# A helical minibinder on a bacterial DUF3883 domain

The surface covered by this binder is a largely nonpolar patch on a bacterial DUF3883 domain-containing protein. It comprises one face of the target's C-terminal helix, the tail beyond it, a neighbouring strand and part of another short helix. All structures and changes in binding described here come from prediction, not experiment.

Target sequence: MSKRPEITKMLSLSIRRHINQRNDPRIYWAAEVTFDYGTSNAIRVDFMRFKPVNNTISGIEKGDFYCYEVKSSVEDFHSKNGHNFIGDFNYYVMTENVYRQVKNEIPYKVGVYVPGQKNCRGDWYELRSVKKAARKDRKRSVSEMLLMMFRSAAREIV

Starting binder, 63 residues: RPLTPEERARREVERAARRTLDRLHAIVLREVRRSGGRVTPLALDLVIFALDFVQAVRRWRAR

In silico complex, binder last:
Amino acid sequence: MSKRPEITKMLSLSIRRHINQRNDPRIYWAAEVTFDYGTSNAIRVDFMRFKPVNNTISGIEKGDFYCYEVKSSVEDFHSKNGHNFIGDFNYYVMTENVYRQVKNEIPYKVGVYVPGQKNCRGDWYELRSVKKAARKDRKRSVSEMLLMMFRSAAREIV
Amino acid sequence: RPLTPEERARREVERAARRTLDRLHAIVLREVRRSGGRVTPLALDLVIFALDFVQAVRRWRAR
Repeated sequence: MSKRPEITKMLSLSIRRHINQRNDPRIYWAAEVTFDYGTSNAIRVDFMRFKPVNNTISGIEKGDFYCYEVKSSVEDFHSKNGHNFIGDFNYYVMTENVYRQVKNEIPYKVGVYVPGQKNCRGDWYELRSVKKAARKDRKRSVSEMLLMMFRSAAREIV
Repeated sequence: RPLTPEERARREVERAARRTLDRLHAIVLREVRRSGGRVTPLALDLVIFALDFVQAVRRWRAR
């Protein structure tokens, strides 16, 4: 079996922990968030994180979405899937080895996280930023993004 | 082998959480449909409430 599924699992566990490792109740997140399901334009975001400015409606409407796409290999990076950067900030999550091979192909505004220090009890790593994301103008409304996050998170929970 | 009392209780809570999430989803969609597809302040509040519930279930499951 290729190492690709094991690497995907490790990267996915690492980003889950990175998103809300402090258990902050104001951090919302979901995995495998789908948009335009059932159409030819359907997309899926691997991980999505939302940080509101504050608890008011205005603060929620001004909040930022962070989207993450896991790339377990150079082949995975070169595939057509997983390049839908619809958040305010967007990232690849990949190994440092993959990053070094694809570094010059990463879009200007897209950031990159790679595994750093391994957690002593788990099969996950602290993620290290090796490229910062630049803010992108988000086209989808806060409400659509949050609704789709809720649908995905609810589907996963039980 | 049969479930322990703790395992049975946990499964019952998980089923109740699923039923609640399904109801919240239906309520949110109904509000969005009622307002002509627009996201009103009420619809946004309902979505946030639903996400807060998801976060509470996540914390409970992690214990």

The binder has two helices joined by a loop. The first lies against target F150, R151, A154, I157 and V158. The second runs from target I57 and I60, past L146 and F150, to I157, and forms hydrogen bonds with the target's I27, Y28 and W29. Each trial edits the incumbent, the best design so far, and is compared with it.

## Around target F150

In trial 1, A50→I with D52→P, both in the binder's second helix, is predicted to reduce affinity sharply. A50 rests on target F150, while D52 lies against target Y28 and hydrogen-bonds to it. The variant has no reliable placement on the target. Isoleucine may crowd the ring, and proline both removes the hydrogen-bonding side chain and tends to break helices, so either edit could be responsible.

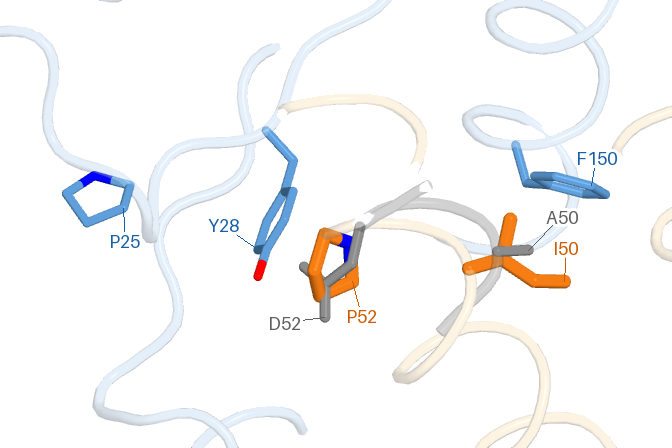
A50→I and D52→P beside target P25, Y28 and F150, with old side chains gray, new ones orange and target residues blue. In every panel, a dashed line is a polar contact in that particular model; the description keeps to bonds found in a majority of the models.

In trial 2, D45→Y with L51→D produces far looser predicted binding. Also in the second helix, D45 only grazes target I57, whereas L51 sits against target Y28 and F150. The variant's position is too uncertain to give new contacts. Burying a carboxylate between aromatic rings is a plausible cause, although the tyrosine may contribute.

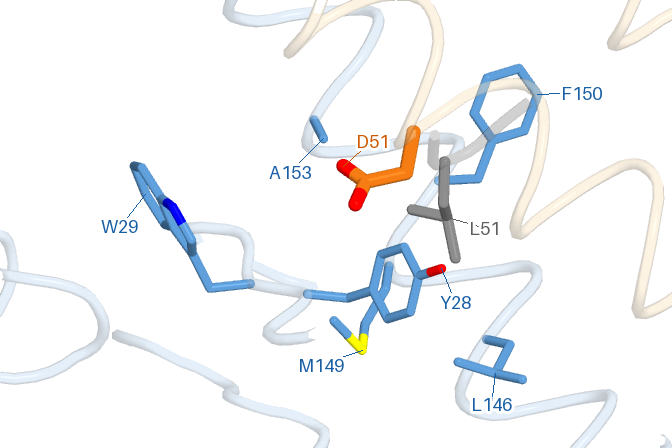
L51→D, with the variant laid onto the earlier design's pose, among target Y28, L146, M149 and F150.

The L24→M variant of trial 3 shows essentially unchanged modelled binding. Leucine and methionine at this first-helix position both just brush target F150. Exchanging nonpolar side chains of similar size seems to matter little here, and the starting design remains the incumbent.

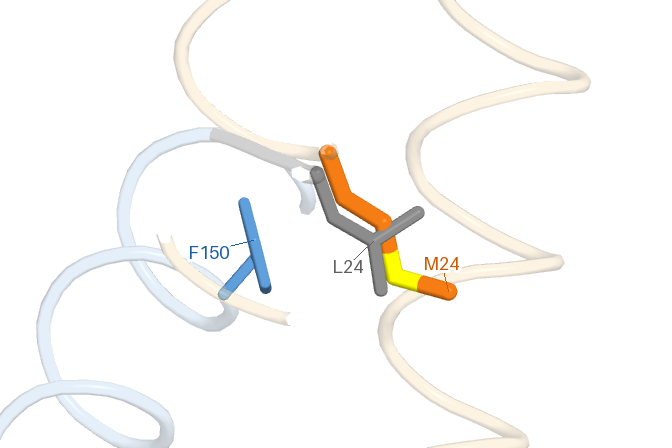
L24→M beside target F150.

In trial 4, predicted binding under V54→R is severely impaired. From the second helix, V54 nestles against target F150, A153 and I157, and with arginine no dependable complex emerges. A long, charged side chain probably cannot fit this nonpolar site or recover the cost of leaving water.

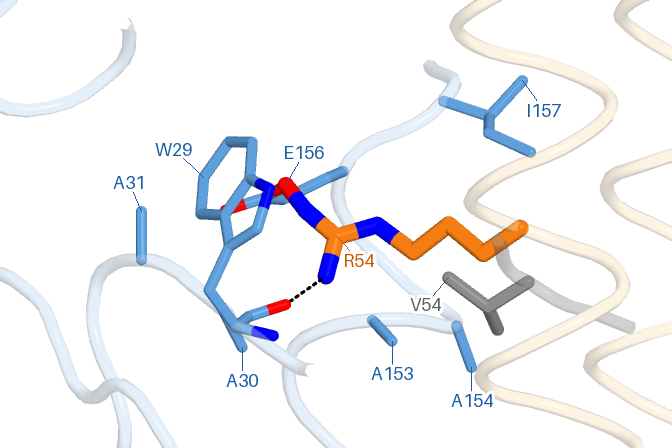
V54→R near target W29, A153, A154, E156 and I157.

## Along the target's C-terminal stretch

In trial 5, the predicted interaction between the target and the E14→Q variant is about the same. E14, in the first helix, skims target V158, and glutamine makes no lasting contact. The hydrogen bond from binder R18 to the backbone of target A154 also disappears. Neither it nor the glutamate's charge appears essential, and the edit is not kept.

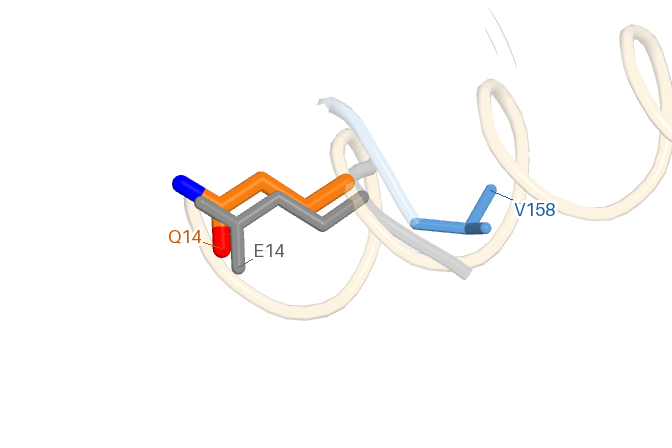
E14→Q near target V158.

Modelling in trial 6 suggests that, upon L29→F, the binder gains affinity. Leucine at this first-helix position hardly reaches target L147, but phenylalanine lies against L147, M148 and R151. Binder L44 also meets target S143, while binder H25 loses its hydrogen bond and packing with target R151. The broad ring likely covers enough nonpolar surface to outweigh that loss. This variant becomes the incumbent.

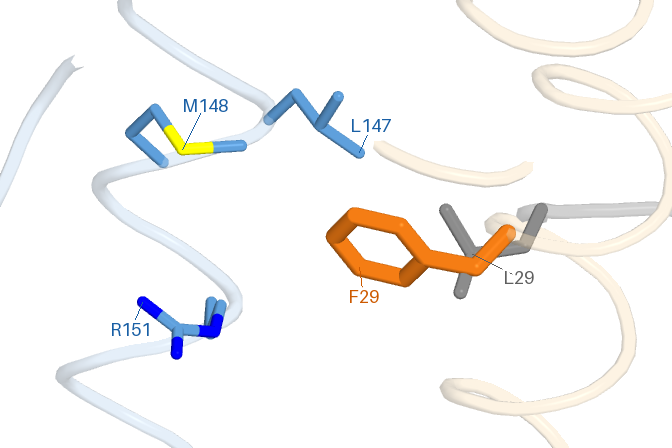
L29→F beside target L147, M148 and R151.

In trial 7, L24→W is predicted to reduce affinity. Despite its size, tryptophan touches target F150 no more than leucine does. Elsewhere, binder R18 bonds to the backbone of target R155, binder H25 returns to target R151, and binder R58 forms a salt bridge with target E156. These added contacts do not explain the decline, and L24 stays.

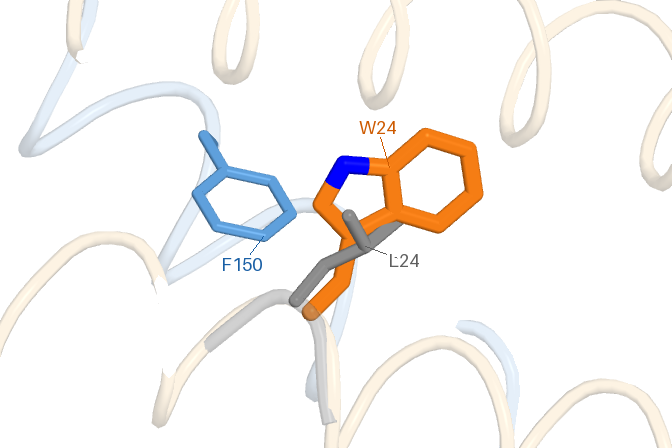
L24→W beside target F150.

In trial 8, V57→A produces looser predicted binding. Valine, late in the second helix, leans on target I157, which alanine scarcely reaches. Binder V32 gains contact with target L147, and the salt bridge from binder R58 to target E156 appears again, but these apparently cannot make up for the shorter side chain.

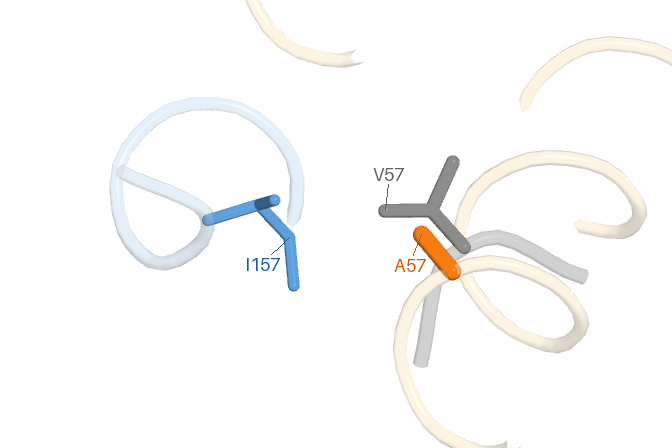
V57→A beside target I157.

The variant of trial 9, carrying L21→P and L24→A, shows greatly reduced modelled binding. In the incumbent, L21 rests on target A154 and L24 grazes target F150; the variant cannot be placed with confidence. Proline may disrupt the first helix, and alanine may leave a gap, but the two effects cannot be separated.

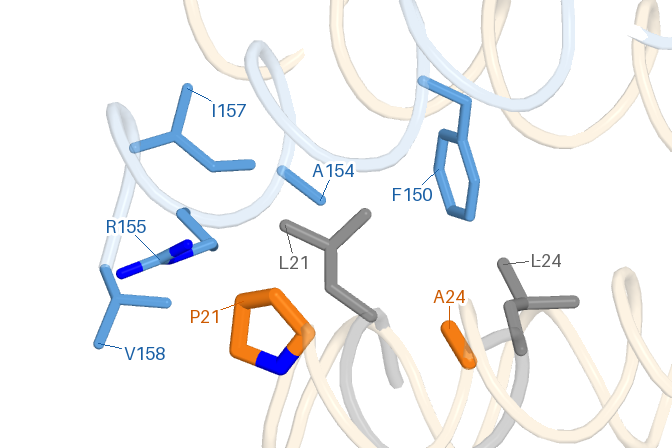
L21→P and L24→A near target F150, A154, I157 and V158.

## The middle of the interface

In trial 10, predicted binding under V47→I is impaired. Both residues, in the second helix, contact target L146 and L147, but binder L44 loses its hold on target S143. The extra methyl group finds no new partner and may nudge this end of the helix away from the target.

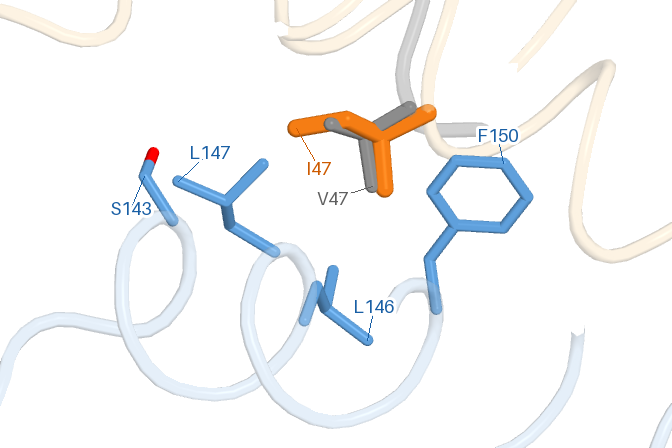
V47→I among target S143, L146, L147 and F150.

In trial 11, the predicted interaction between the target and the V54→I variant benefits. In the incumbent, V54 now makes only glancing contact with target A153 and I157. Isoleucine settles against target F150, A153 and A154, and binder V47 also reaches F150. The same substitution that hurt at position 47 seems here to fill available space, while keeping the nonpolar character that arginine lacked. The new incumbent carries F29 and I54.

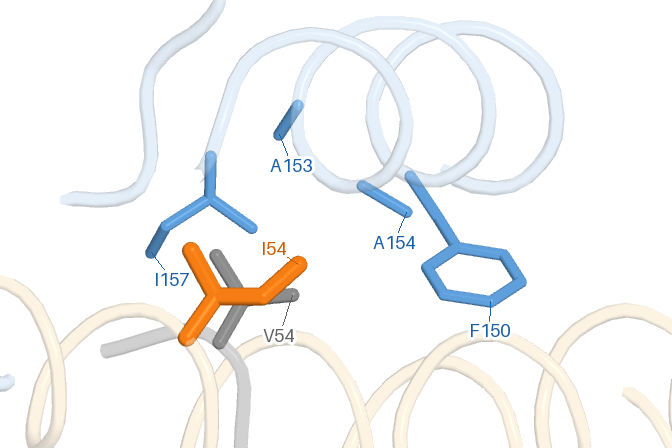
V54→I among target F150, A153, A154 and I157.

Modelling in trial 12 suggests that, upon H25→Q, the binder roughly retains its affinity. Histidine and glutamine both lie against target F150 from the first helix, so this contact does not seem to require a ring. The incumbent is unchanged.

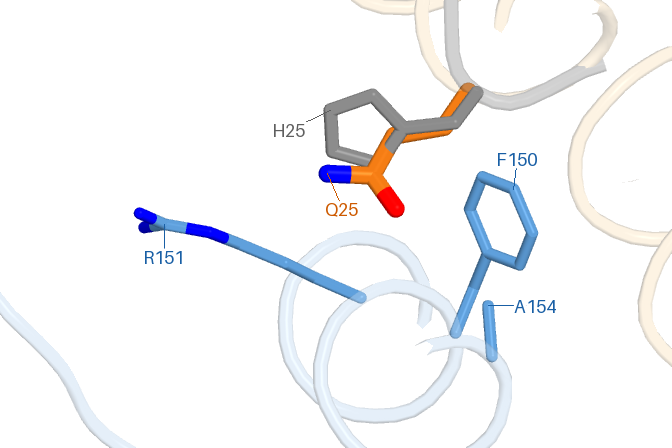
H25→Q near target F150, R151 and A154.

In trial 13, L24→V with V39→T is predicted to reduce affinity greatly. Position 24 still only brushes target F150. In the binder's loop, V39 contacts target S143 and L147, whereas threonine keeps only S143. Binder E14 also leaves target V158, although binder I48 and I54 gain target Y28 and I157, respectively. Threonine's hydroxyl may suit a leucine neighbour poorly, and valine at 24 may weaken the first helix, but neither edit is isolated.

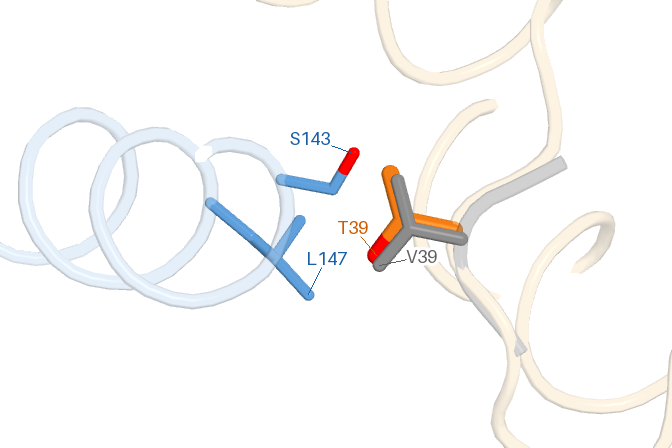
V39→T beside target S143 and L147.

In trial 14, D45→S with L51→K produces much looser predicted binding. D45 has no persistent target contact in the incumbent, while L51 is surrounded by target Y28, L146 and F150. No trustworthy arrangement is found for the variant. Together with trial 2, this suggests that the site around L51 rejects either charge, with the caveat that both trials also alter D45.

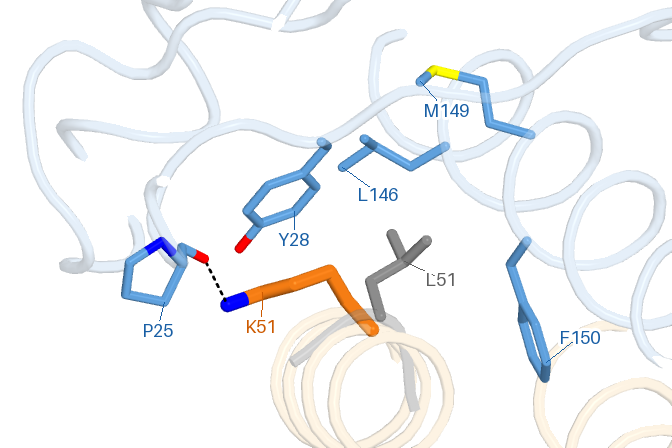
L51→K among target Y28, L146, M149 and F150.

The variant of trial 15, carrying H25→Q and A50→G, shows improved modelled binding. Glutamine adds target R151 to the F150 contact made by histidine, while glycine largely gives up alanine's contact with F150. Binder L24 now rests properly on F150, and binder L51 extends to target M149. Since H25→Q alone was neutral, the gain appears to need glycine, by itself or together with glutamine. Removing a methyl group may let the helices settle closer around the target's ring. Both edits pass into the incumbent.

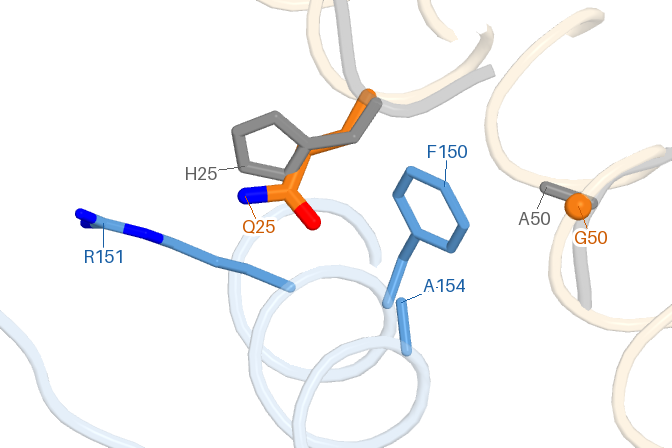
H25→Q and A50→G near target F150, R151 and A154.

In trial 16, predicted binding under L51→I is impaired. Isoleucine keeps target Y28, L146 and F150 but misses M149, and binder D52 no longer packs against target Y28. The two side chains are equal in size and both nonpolar, so shape is the likely cause: isoleucine branches nearer the backbone. Leucine stays.

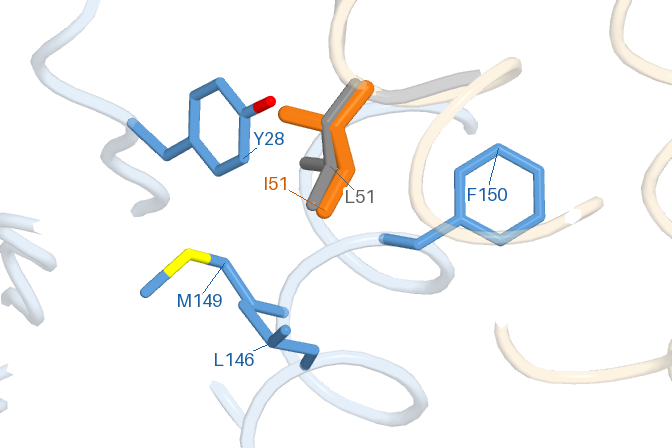
L51→I among target Y28, L146, M149 and F150.

## The edges of the interface

In trial 17, the predicted interaction between the target and the E14→R variant is essentially unaffected. Arginine reaches target V158, with which glutamate now has no stable contact. Binder R61 gains a hydrogen bond to the backbone of V158, while binder L21 loses target I157. As with glutamine, the charge at this peripheral position seems unimportant, and the edit is set aside.

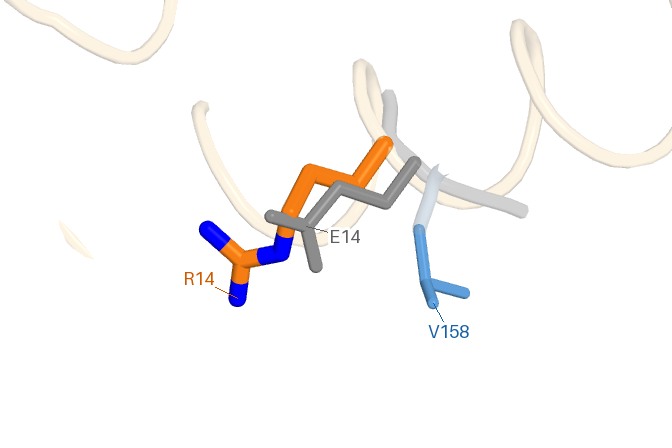
E14→R beside target V158.

Modelling in trial 18 suggests that, upon R18→E, the binder retains about the same affinity. Glutamate at this first-helix position still touches target V158 but cannot donate arginine's hydrogen bond to the backbone of target A154. Binder D22 and Q25 gain target V158 and A154, respectively, and binder Q55 bonds to the backbone of target D24, while binder F29 loses target M148. These shifts may offset one another, and R18 is kept.

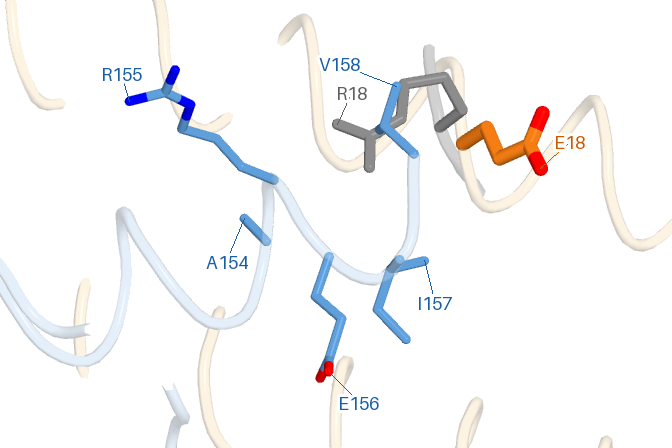
R18→E near target A154, R155 and V158.

In trial 19, L44→S is predicted to preserve affinity. By now L44, early in the second helix, packs only against target S143, which serine merely grazes. Binder F29 again loses target M148. The leucine seems to contribute little at this edge, and the incumbent stands.

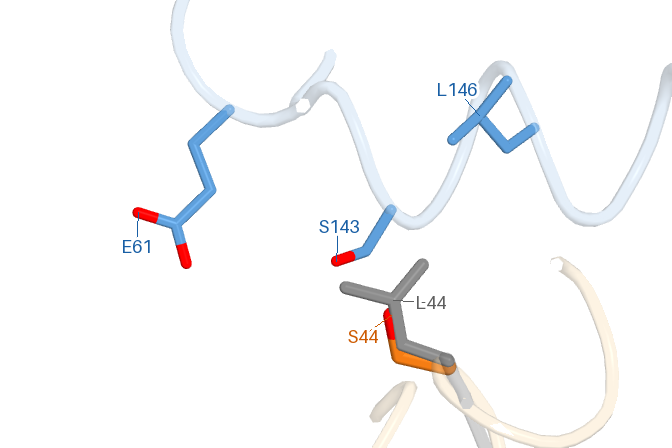
L44→S near target E61, S143 and L146.

## The interface as a whole

The best design is that of trial 15, carrying H25→Q, L29→F, A50→G and V54→I. It is predicted to bind far better than the starting design, and its modelled interface is confident.

Final binder: RPLTPEERARREVERAARRTLDRLQAIVFREVRRSGGRVTPLALDLVIFGLDFIQAVRRWRAR

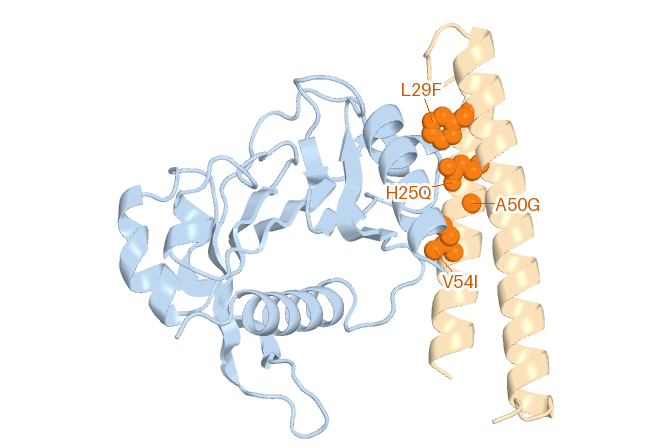
The final complex, with the target pale blue, the binder pale orange and side chains that differ from the start as orange spheres.

The predictions favor a closely fitted nonpolar core around target F150. On the binder, this means leucine at 51 against target Y28, L146, M149 and F150, isoleucine at 54 against F150, A153 and A154, and valine at 47 against L146, L147 and F150. Glycine at 50, paired with glutamine at 25, appears to leave useful room. Phenylalanine at 29 covers target L147, M148 and R151, valine at 57 reaches target I157, and position 24 suits leucine or methionine.

Alongside this core, binder D52 hydrogen-bonds to target Y28, binder Q55 and R58 bond to the backbones of target I27 and W29, and R58 pairs with target E156, although none of these residues is tested alone. Binder positions 14, 18 and 44 tolerate the changes tried.

The predictions argue against arginine at 54, isoleucine at 47 or 51, tryptophan at 24 and alanine at 57. On the less direct evidence of paired edits, they also discourage charge at 51, proline within either helix, and valine at 24 combined with threonine at 39. Added bulk appears to help only where the target has room for it.